# Shaping a minibinder against a mycobacterial nitroreductase

The target was a nitroreductase from Mycobacteriaceae, possibly a single domain of the protein.

Target sequence: MTPTAIPRSLFVPENVDYAPSPRVRERAQVELYEATAGEAGGTLYGSPVVILSHRGATSGLLRKTPLIRIERNGVYAVIATNGGGDRDPLWVRNIAAHPDVTIQDRAEKCALVARRLRDDEEKELWWKRGYSVLPKFAEYRAAIDRGVPVLVLEPATAVSGH

The site centred on a helical stretch of the target, with nonpolar V24, A28, L32 and A35 set among charged R25, R27, E31 and E34. T36 and the loop residues Y18, P22, R23, A40 and G41 completed it. The binder was a helical miniprotein of 84 residues.

Starting binder: MDEREEAAEAFRSVYRSLAESEGEEVSEAEIDEIFDIALAYPENGLRLIRAVFGEVREEGASPGVSEKDRREIEALIRELEALI

In silico complex, binder last:
Amino acid sequence: MTPTAIPRSLFVPENVDYAPSPRVRERAQVELYEATAGEAGGTLYGSPVVILSHRGATSGLLRKTPLIRIERNGVYAVIATNGGGDRDPLWVRNIAAHPDVTIQDRAEKCALVARRLRDDEEKELWWKRGYSVLPKFAEYRAAIDRGVPVLVLEPATAVSGH
Amino acid sequence: MDEREEAAEAFRSVYRSLAESEGEEVSEAEIDEIFDIALAYPENGLRLIRAVFGEVREEGASPGVSEKDRREIEALIRELEALI
């Protein structure tokens, strides 16, 4: 299947003011991953990662976050466990404000649109896929009281009828 | 005393200090892998080391980072620049 052309308005521009992660490990991983197409910095807890490019909800600054790779048929899921933390990670709010995002998956960059999942069968399916990629997700889910956002990142649909 | 070994030690010290101040546990093996990749890919290594070191430089005298370590990292940056 040949990918359809992706409108430029759906990409997070690379030269927008970049706000590196305040965490040194995330900064290093992003740099290694981007420089080597994921050959370096390509795992977290032994599982593959992607780099999410997103915009600050208020600032509009470009931010980049390594996340566990959960992908099926060109659709990605991102699960906001925040490593077991008691608050949602910042990218949840950022994506809610600016749902046009970019995923770098090794050498490929994908312009995608985020959709937050409801508490339904689709959300449970993506949790199960997450468990198969990183079993630690089950431990985080069981330990977190706040309800964990799960979002899917999907390609934008081409013009109607295409 | 090998300058490369001193640079590696300074990088480990700076990286570990920053990671630990953020509550992150990091192994020497992980840091060594990062350092080795930075040397193997000088343009990529510069971006990585500047990202790590830029945090240290912008905060001035960051806790847990010695002036010797800063000088070693700066020398490493210049060495990598000369390779590209």

All structures and outcomes here were computed predictions, not laboratory measurements. Each step made substitutions in the baseline, the best binder so far, and was compared with it.

## 1. I37V + L48Y

Predicted affinity decreased sharply. Binder I37, on helix 2, had rested against target L32 and A40, and L48, on helix 3, against target A28 and L32. The variant could not be placed with confidence, so its contacts were unknown. A bulky tyrosine may have crowded this nonpolar patch, but the pair could not be separated.

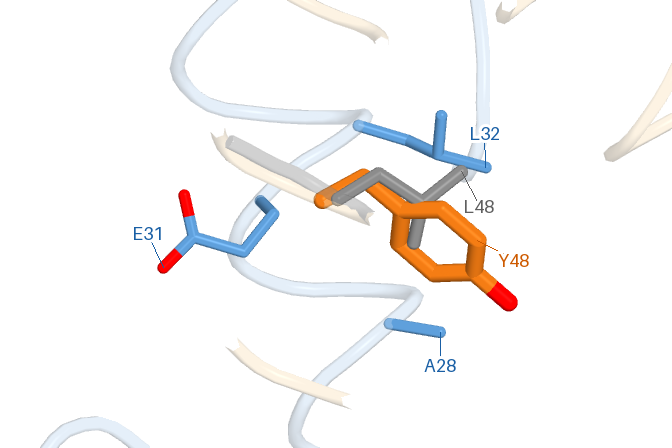
L48Y near target A28, E31 and L32, with the variant overlaid on the earlier pose (old side chain gray, new orange, target residues blue). Dashes in these pictures mark polar contacts in a single prediction; the text goes by what most predictions agree on, which may be fewer bonds.

## 2. Y15M + L18F

This pair caused a large decrease in predicted affinity. On binder helix 1, Y15 had covered target V24 and A28, while L18 also touched V24. No reliable binding arrangement emerged. Removing one ring and adding another nearby may have spoiled the fit around the target valine.

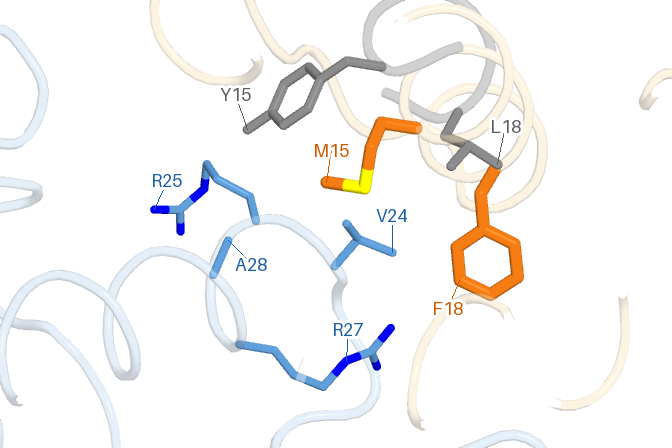
Y15M + L18F beside target V24, R25, R27 and A28.

## 3. E22Q

Predicted affinity increased, and this variant became the baseline. Binder E22, on helix 1, had packed against target R23 and V24 and hydrogen-bonded to the V24 backbone. Q22 kept those contacts, added a hydrogen bond to the target P22 backbone, and bonded to target R23 through its own backbone. An amide can donate as well as accept hydrogen bonds, which probably suited this exposed main chain better than a carboxylate.

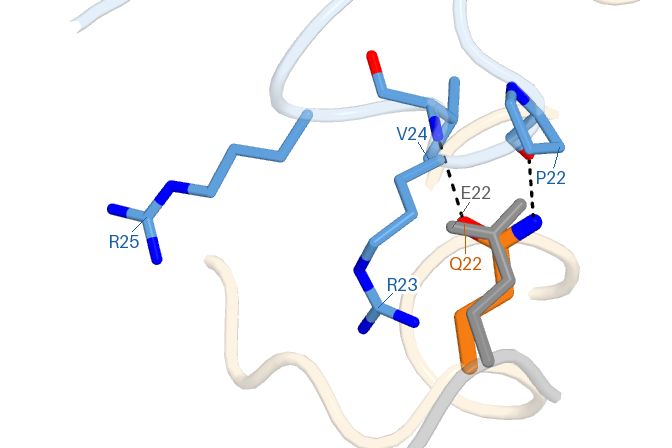
E22Q alongside target P22, R23, V24 and R25.

## 4. E30K + Y41L

The modelled affinity decreased greatly, and the binder's position became uncertain. Binder E30, on helix 2, had formed a salt bridge with target R25, and the loop residue Y41 had lain against target A35. Lysine would put like charges together, while leucine would offer less surface than tyrosine. Either could have contributed.

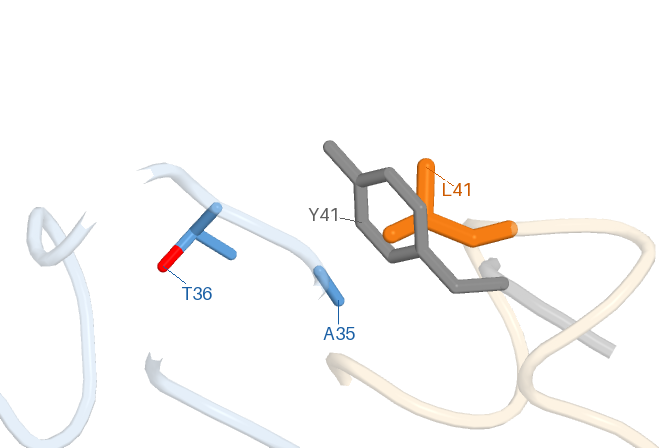
Y41L near target A35 and T36, with the variant superimposed on the earlier pose.

## 5. I37V + A51S

An increase in predicted affinity made this the new baseline. Binder V37 touched target L32 and T36, as isoleucine had just before. On helix 3, A51 had packed against target P20 and R27, whereas S51 hydrogen-bonded to R27. Elsewhere, binder V26 met target R25 and binder E33 met target L32, although binder R47 lost a salt bridge to target E34.

The serine hydroxyl was a plausible source of the gain, but was not tested alone. Valine's acceptability here suggested that L48Y had been the main difficulty in step 1.

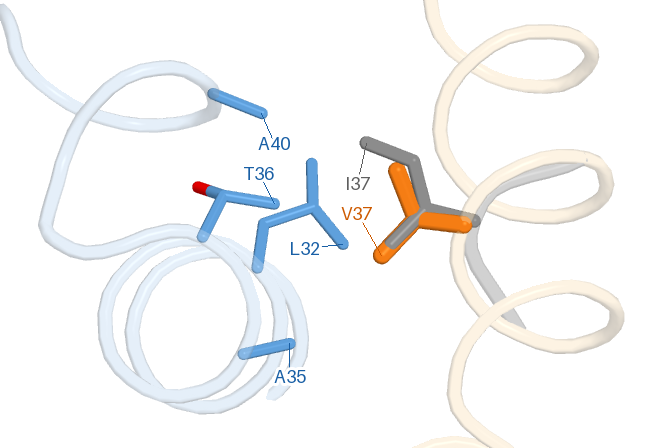
I37V among target L32, A35, T36 and A40.

## 6. L18V + I73V

Predicted affinity increased with this pair, and both substitutions joined the baseline. Binder V18 retained the leucine's contact with target V24, while position 73, on helix 4, had no lasting target contact in either form. The contacts did not explain the gain, though a compact side chain may have fitted more easily beside the target valine.

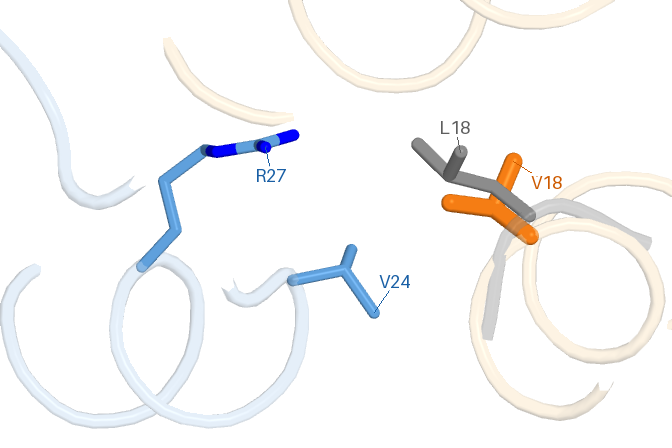
L18V near target V24 and R27.

## 7. E55D + R70L

Predicted affinity was essentially unchanged, so the baseline stayed. On binder helix 3, D55 preserved the glutamate's salt bridge to target R27, and binder S51 gained packing against that arginine. Position 70, on helix 4, made no steady contact before or after. A neutral result for the pair did not establish that each substitution was neutral.

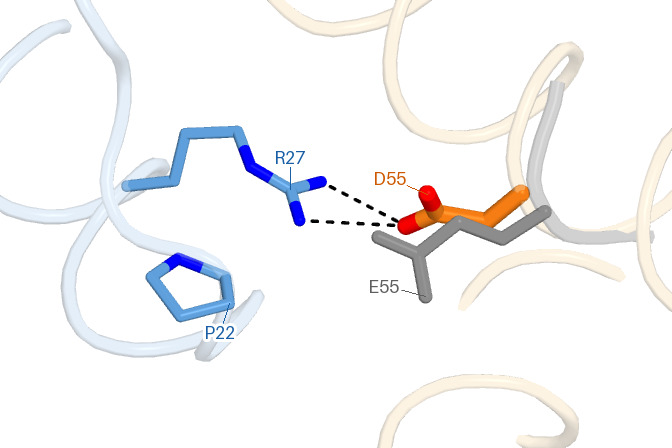
E55D with target P22 and R27.

## 8. E30Q + L48K

Here predicted affinity decreased steeply. Binder Q30 still touched target R25 but could not form a salt bridge. Binder L48 had packed against target R27 and A28, whereas K48 paired with target E31 and touched A35.

The binder shifted, gaining some contacts but losing those of its Y15, Y41 and N44 with target A28, A35 and E31, respectively. The new charge pair apparently could not make up for the disrupted ones and the lost packing.

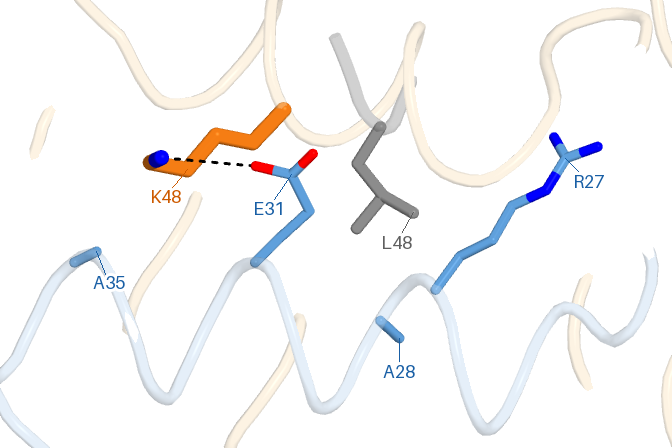
L48K among target R27, A28, E31 and A35.

## 9. V18I + A19V

The computed affinity decreased. On binder helix 1, I18 still met target V24, and position 19 went from grazing V24 to packing against target R25. However, binder Q22 lost its backbone hydrogen bond to target R23, and binder N44 lost packing against target E31. The added bulk may have nudged the helix away from its better fit.

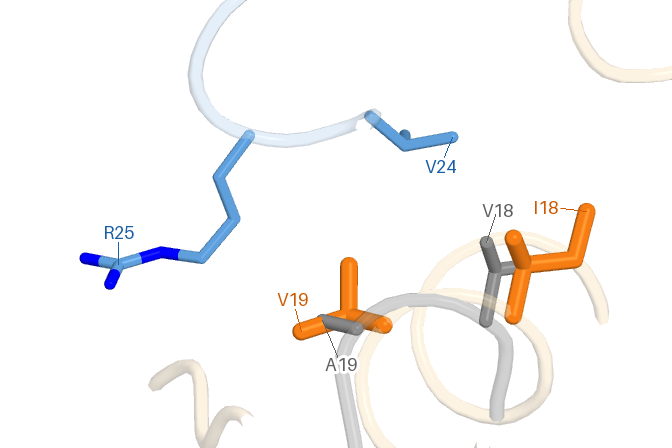
V18I + A19V beside target V24 and R25.

## 10. E30D + V37H

A large decrease in predicted affinity followed. Binder D30 kept the negative charge but lost steady contact with target R25, probably because aspartate was too short. Binder H37 still touched target L32, though with a larger, more polar group. Despite new contacts elsewhere, binder Y41 left target A35 and T36, and binder N44 lost its hydrogen bond to target E31. Neither substitution could be blamed alone.

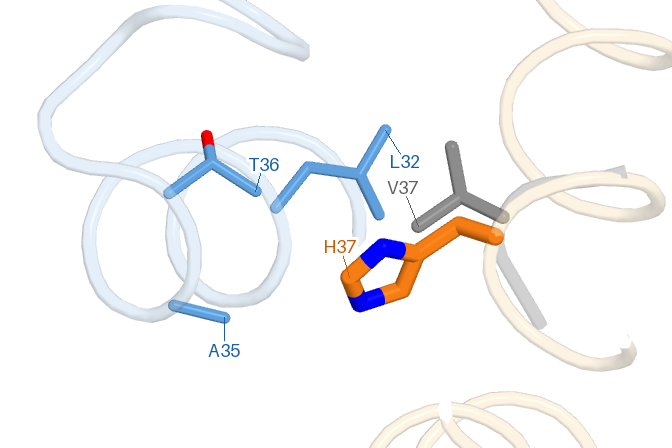
V37H near target L32, A35 and T36, with the old binder overlaid on the new pose.

## 11. L48A

This single substitution decreased predicted affinity greatly. Binder L48 had lain against target R27 and A28, but alanine touched only target E31. Binder E33 moved from target L32 toward A40 and G41, and binder N44 and R47 lost packing against target E31 and Y18, respectively. Together with the tyrosine and lysine variants, this suggested that the position needed a medium-sized aliphatic side chain.

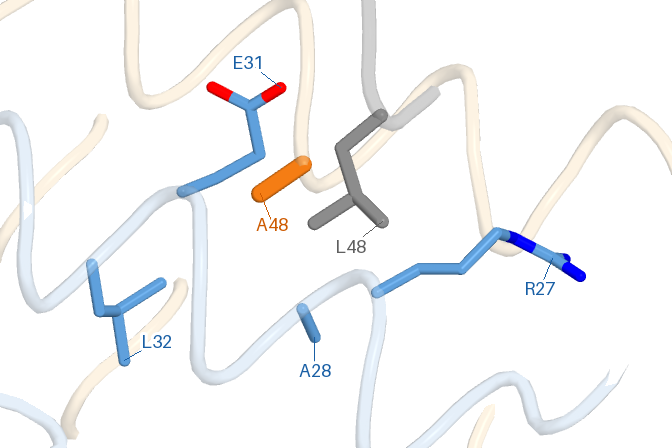
L48A among target R27, A28, E31 and L32.

## 12. Y15V + E24Q

Predicted affinity showed a steep decrease, and the binder shifted. Binder V15 no longer held the tyrosine's contacts with target V24 and A28. In the binder loop, E24 had formed salt bridges with target R23 and R25. Q24 packed against both and hydrogen-bonded to the target backbone at V24 and R25. Those bonds seemingly could not offset the combined loss of aromatic packing and charge pairing.

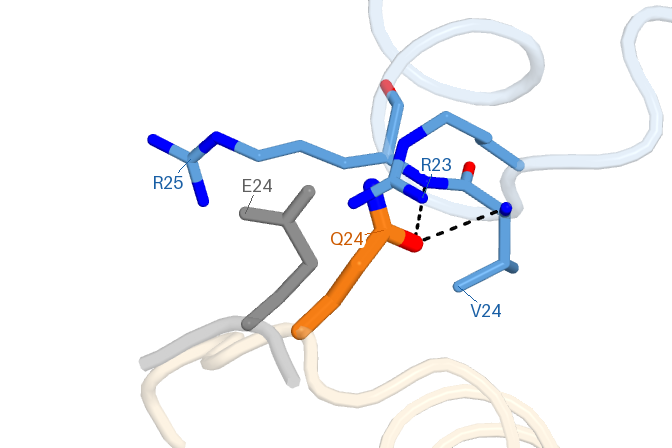
E24Q alongside target R23, V24 and R25.

## 13. E55D

On its own, this substitution decreased predicted affinity. As in step 7, binder D55 kept the salt bridge to target R27, and binder S51 gained packing there. The contacts therefore offered no clear explanation. The shorter acid may have paired less comfortably, with R70L masking that cost earlier.

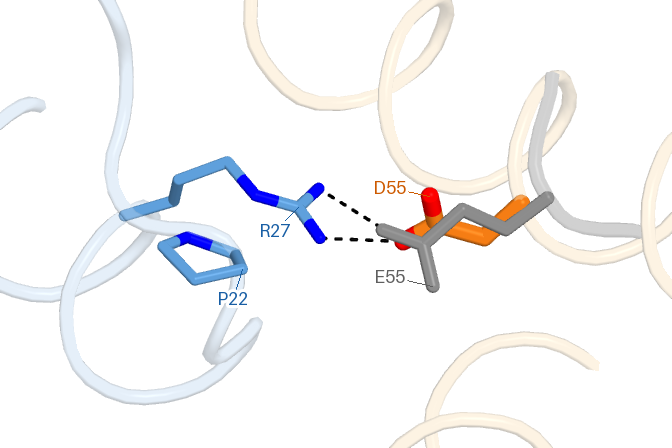
E55D near target P22 and R27.

## 14. I34M + E55A

The expected affinity decreased by a wide margin. On binder helix 2, M34 retained the isoleucine's contacts with target A28 and L32, but binder A55 lost the salt bridge to target R27. Binder E33, N44 and R47 also lost the same packing as in step 11. The missing charge was a likely contributor, although the more flexible methionine could have mattered too.

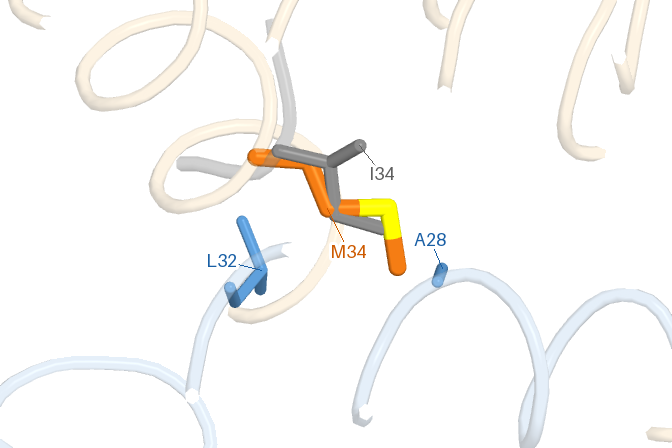
I34M beside target A28 and L32.

## 15. N44K

Predicted affinity decreased sharply with this substitution. Binder N44, on helix 3, had hydrogen-bonded to target E31 and packed against E31 and A35. Lysine formed salt bridges with target E31 and E34 and still touched A35. Meanwhile, binder R47 lost target Y18, and binder E33 gained target A40. Despite the complementary charge, a long, flexible side chain apparently fitted less well than the compact amide.

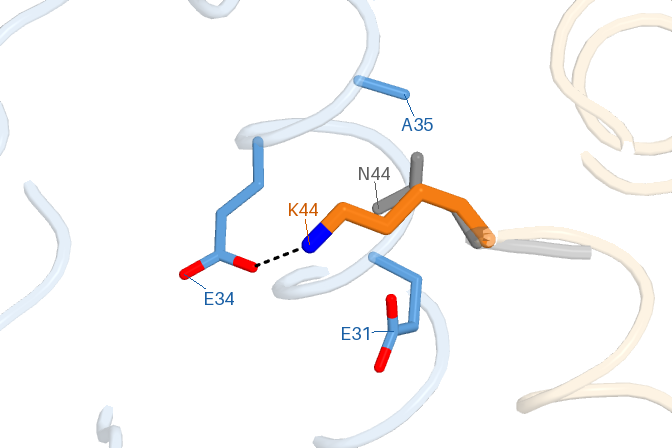
N44K among target E31, E34 and A35.

## 16. E58S

Predicted affinity held about level, and the substitution was not kept. Neither residue at this binder loop position made steady contact with the target. Binder S51 lost its hydrogen bond to target R27, a caution against crediting that bond alone for the gain in step 5.

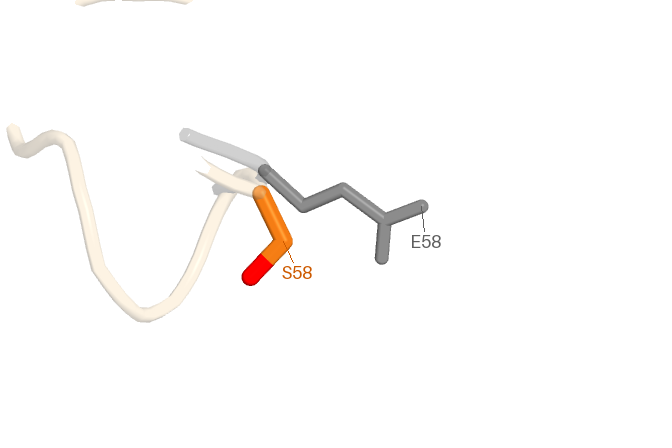
E58S, with no target residue close enough to be drawn.

## The resulting design

The best design was the baseline from step 6, carrying L18V + E22Q + I37V + A51S + I73V. Its interface was modelled confidently, and its predicted affinity had increased greatly over the start.

Final binder: MDEREEAAEAFRSVYRSVAESQGEEVSEAEIDEIFDVALAYPENGLRLIRSVFGEVREEGASPGVSEKDRREVEALIRELEALI

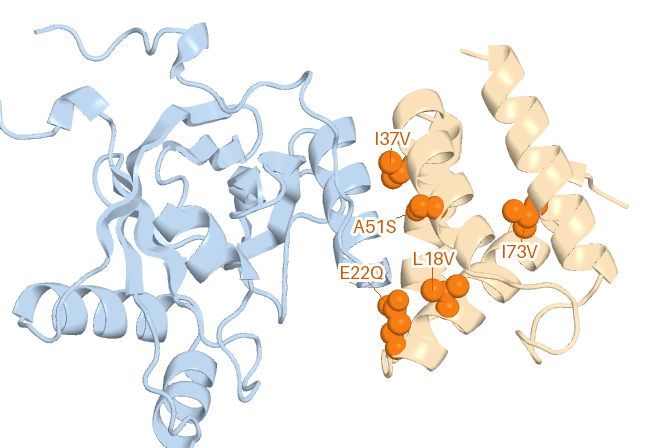
The final complex, with the target pale blue, the binder pale orange and side chains differing from the start as orange spheres.

## What the predictions favored

The predictions favored close nonpolar packing along the target helix. Binder Y15 and a compact V18 covered target V24, while I34 and V37 met target L32. Binder L48 lay against target R27 and A28, and Y41 against target A35 and T36. Leucine at 48 had the most direct support, since the others were varied only in pairs.

Around this strip, the predictions favored binder glutamates at 24, 30 and 55, facing target R23, R25 and R27. Neutral polar groups suited other binder positions: Q22 for the target backbone, N44 for target E31 and, less certainly, S51 for target R27. Binder R47 also paired with target E31 and touched Y18.

The changes to avoid, by these predictions, were shrinking binder L48, putting lysine at 44 and shortening E55. Paired substitutions also argued against replacing Y15, adding bulk at 18 and 19, making 48 aromatic or charged, and altering E30 or removing the charge at 24 or 55. New salt bridges did not ensure higher predicted affinity when the surrounding fit suffered.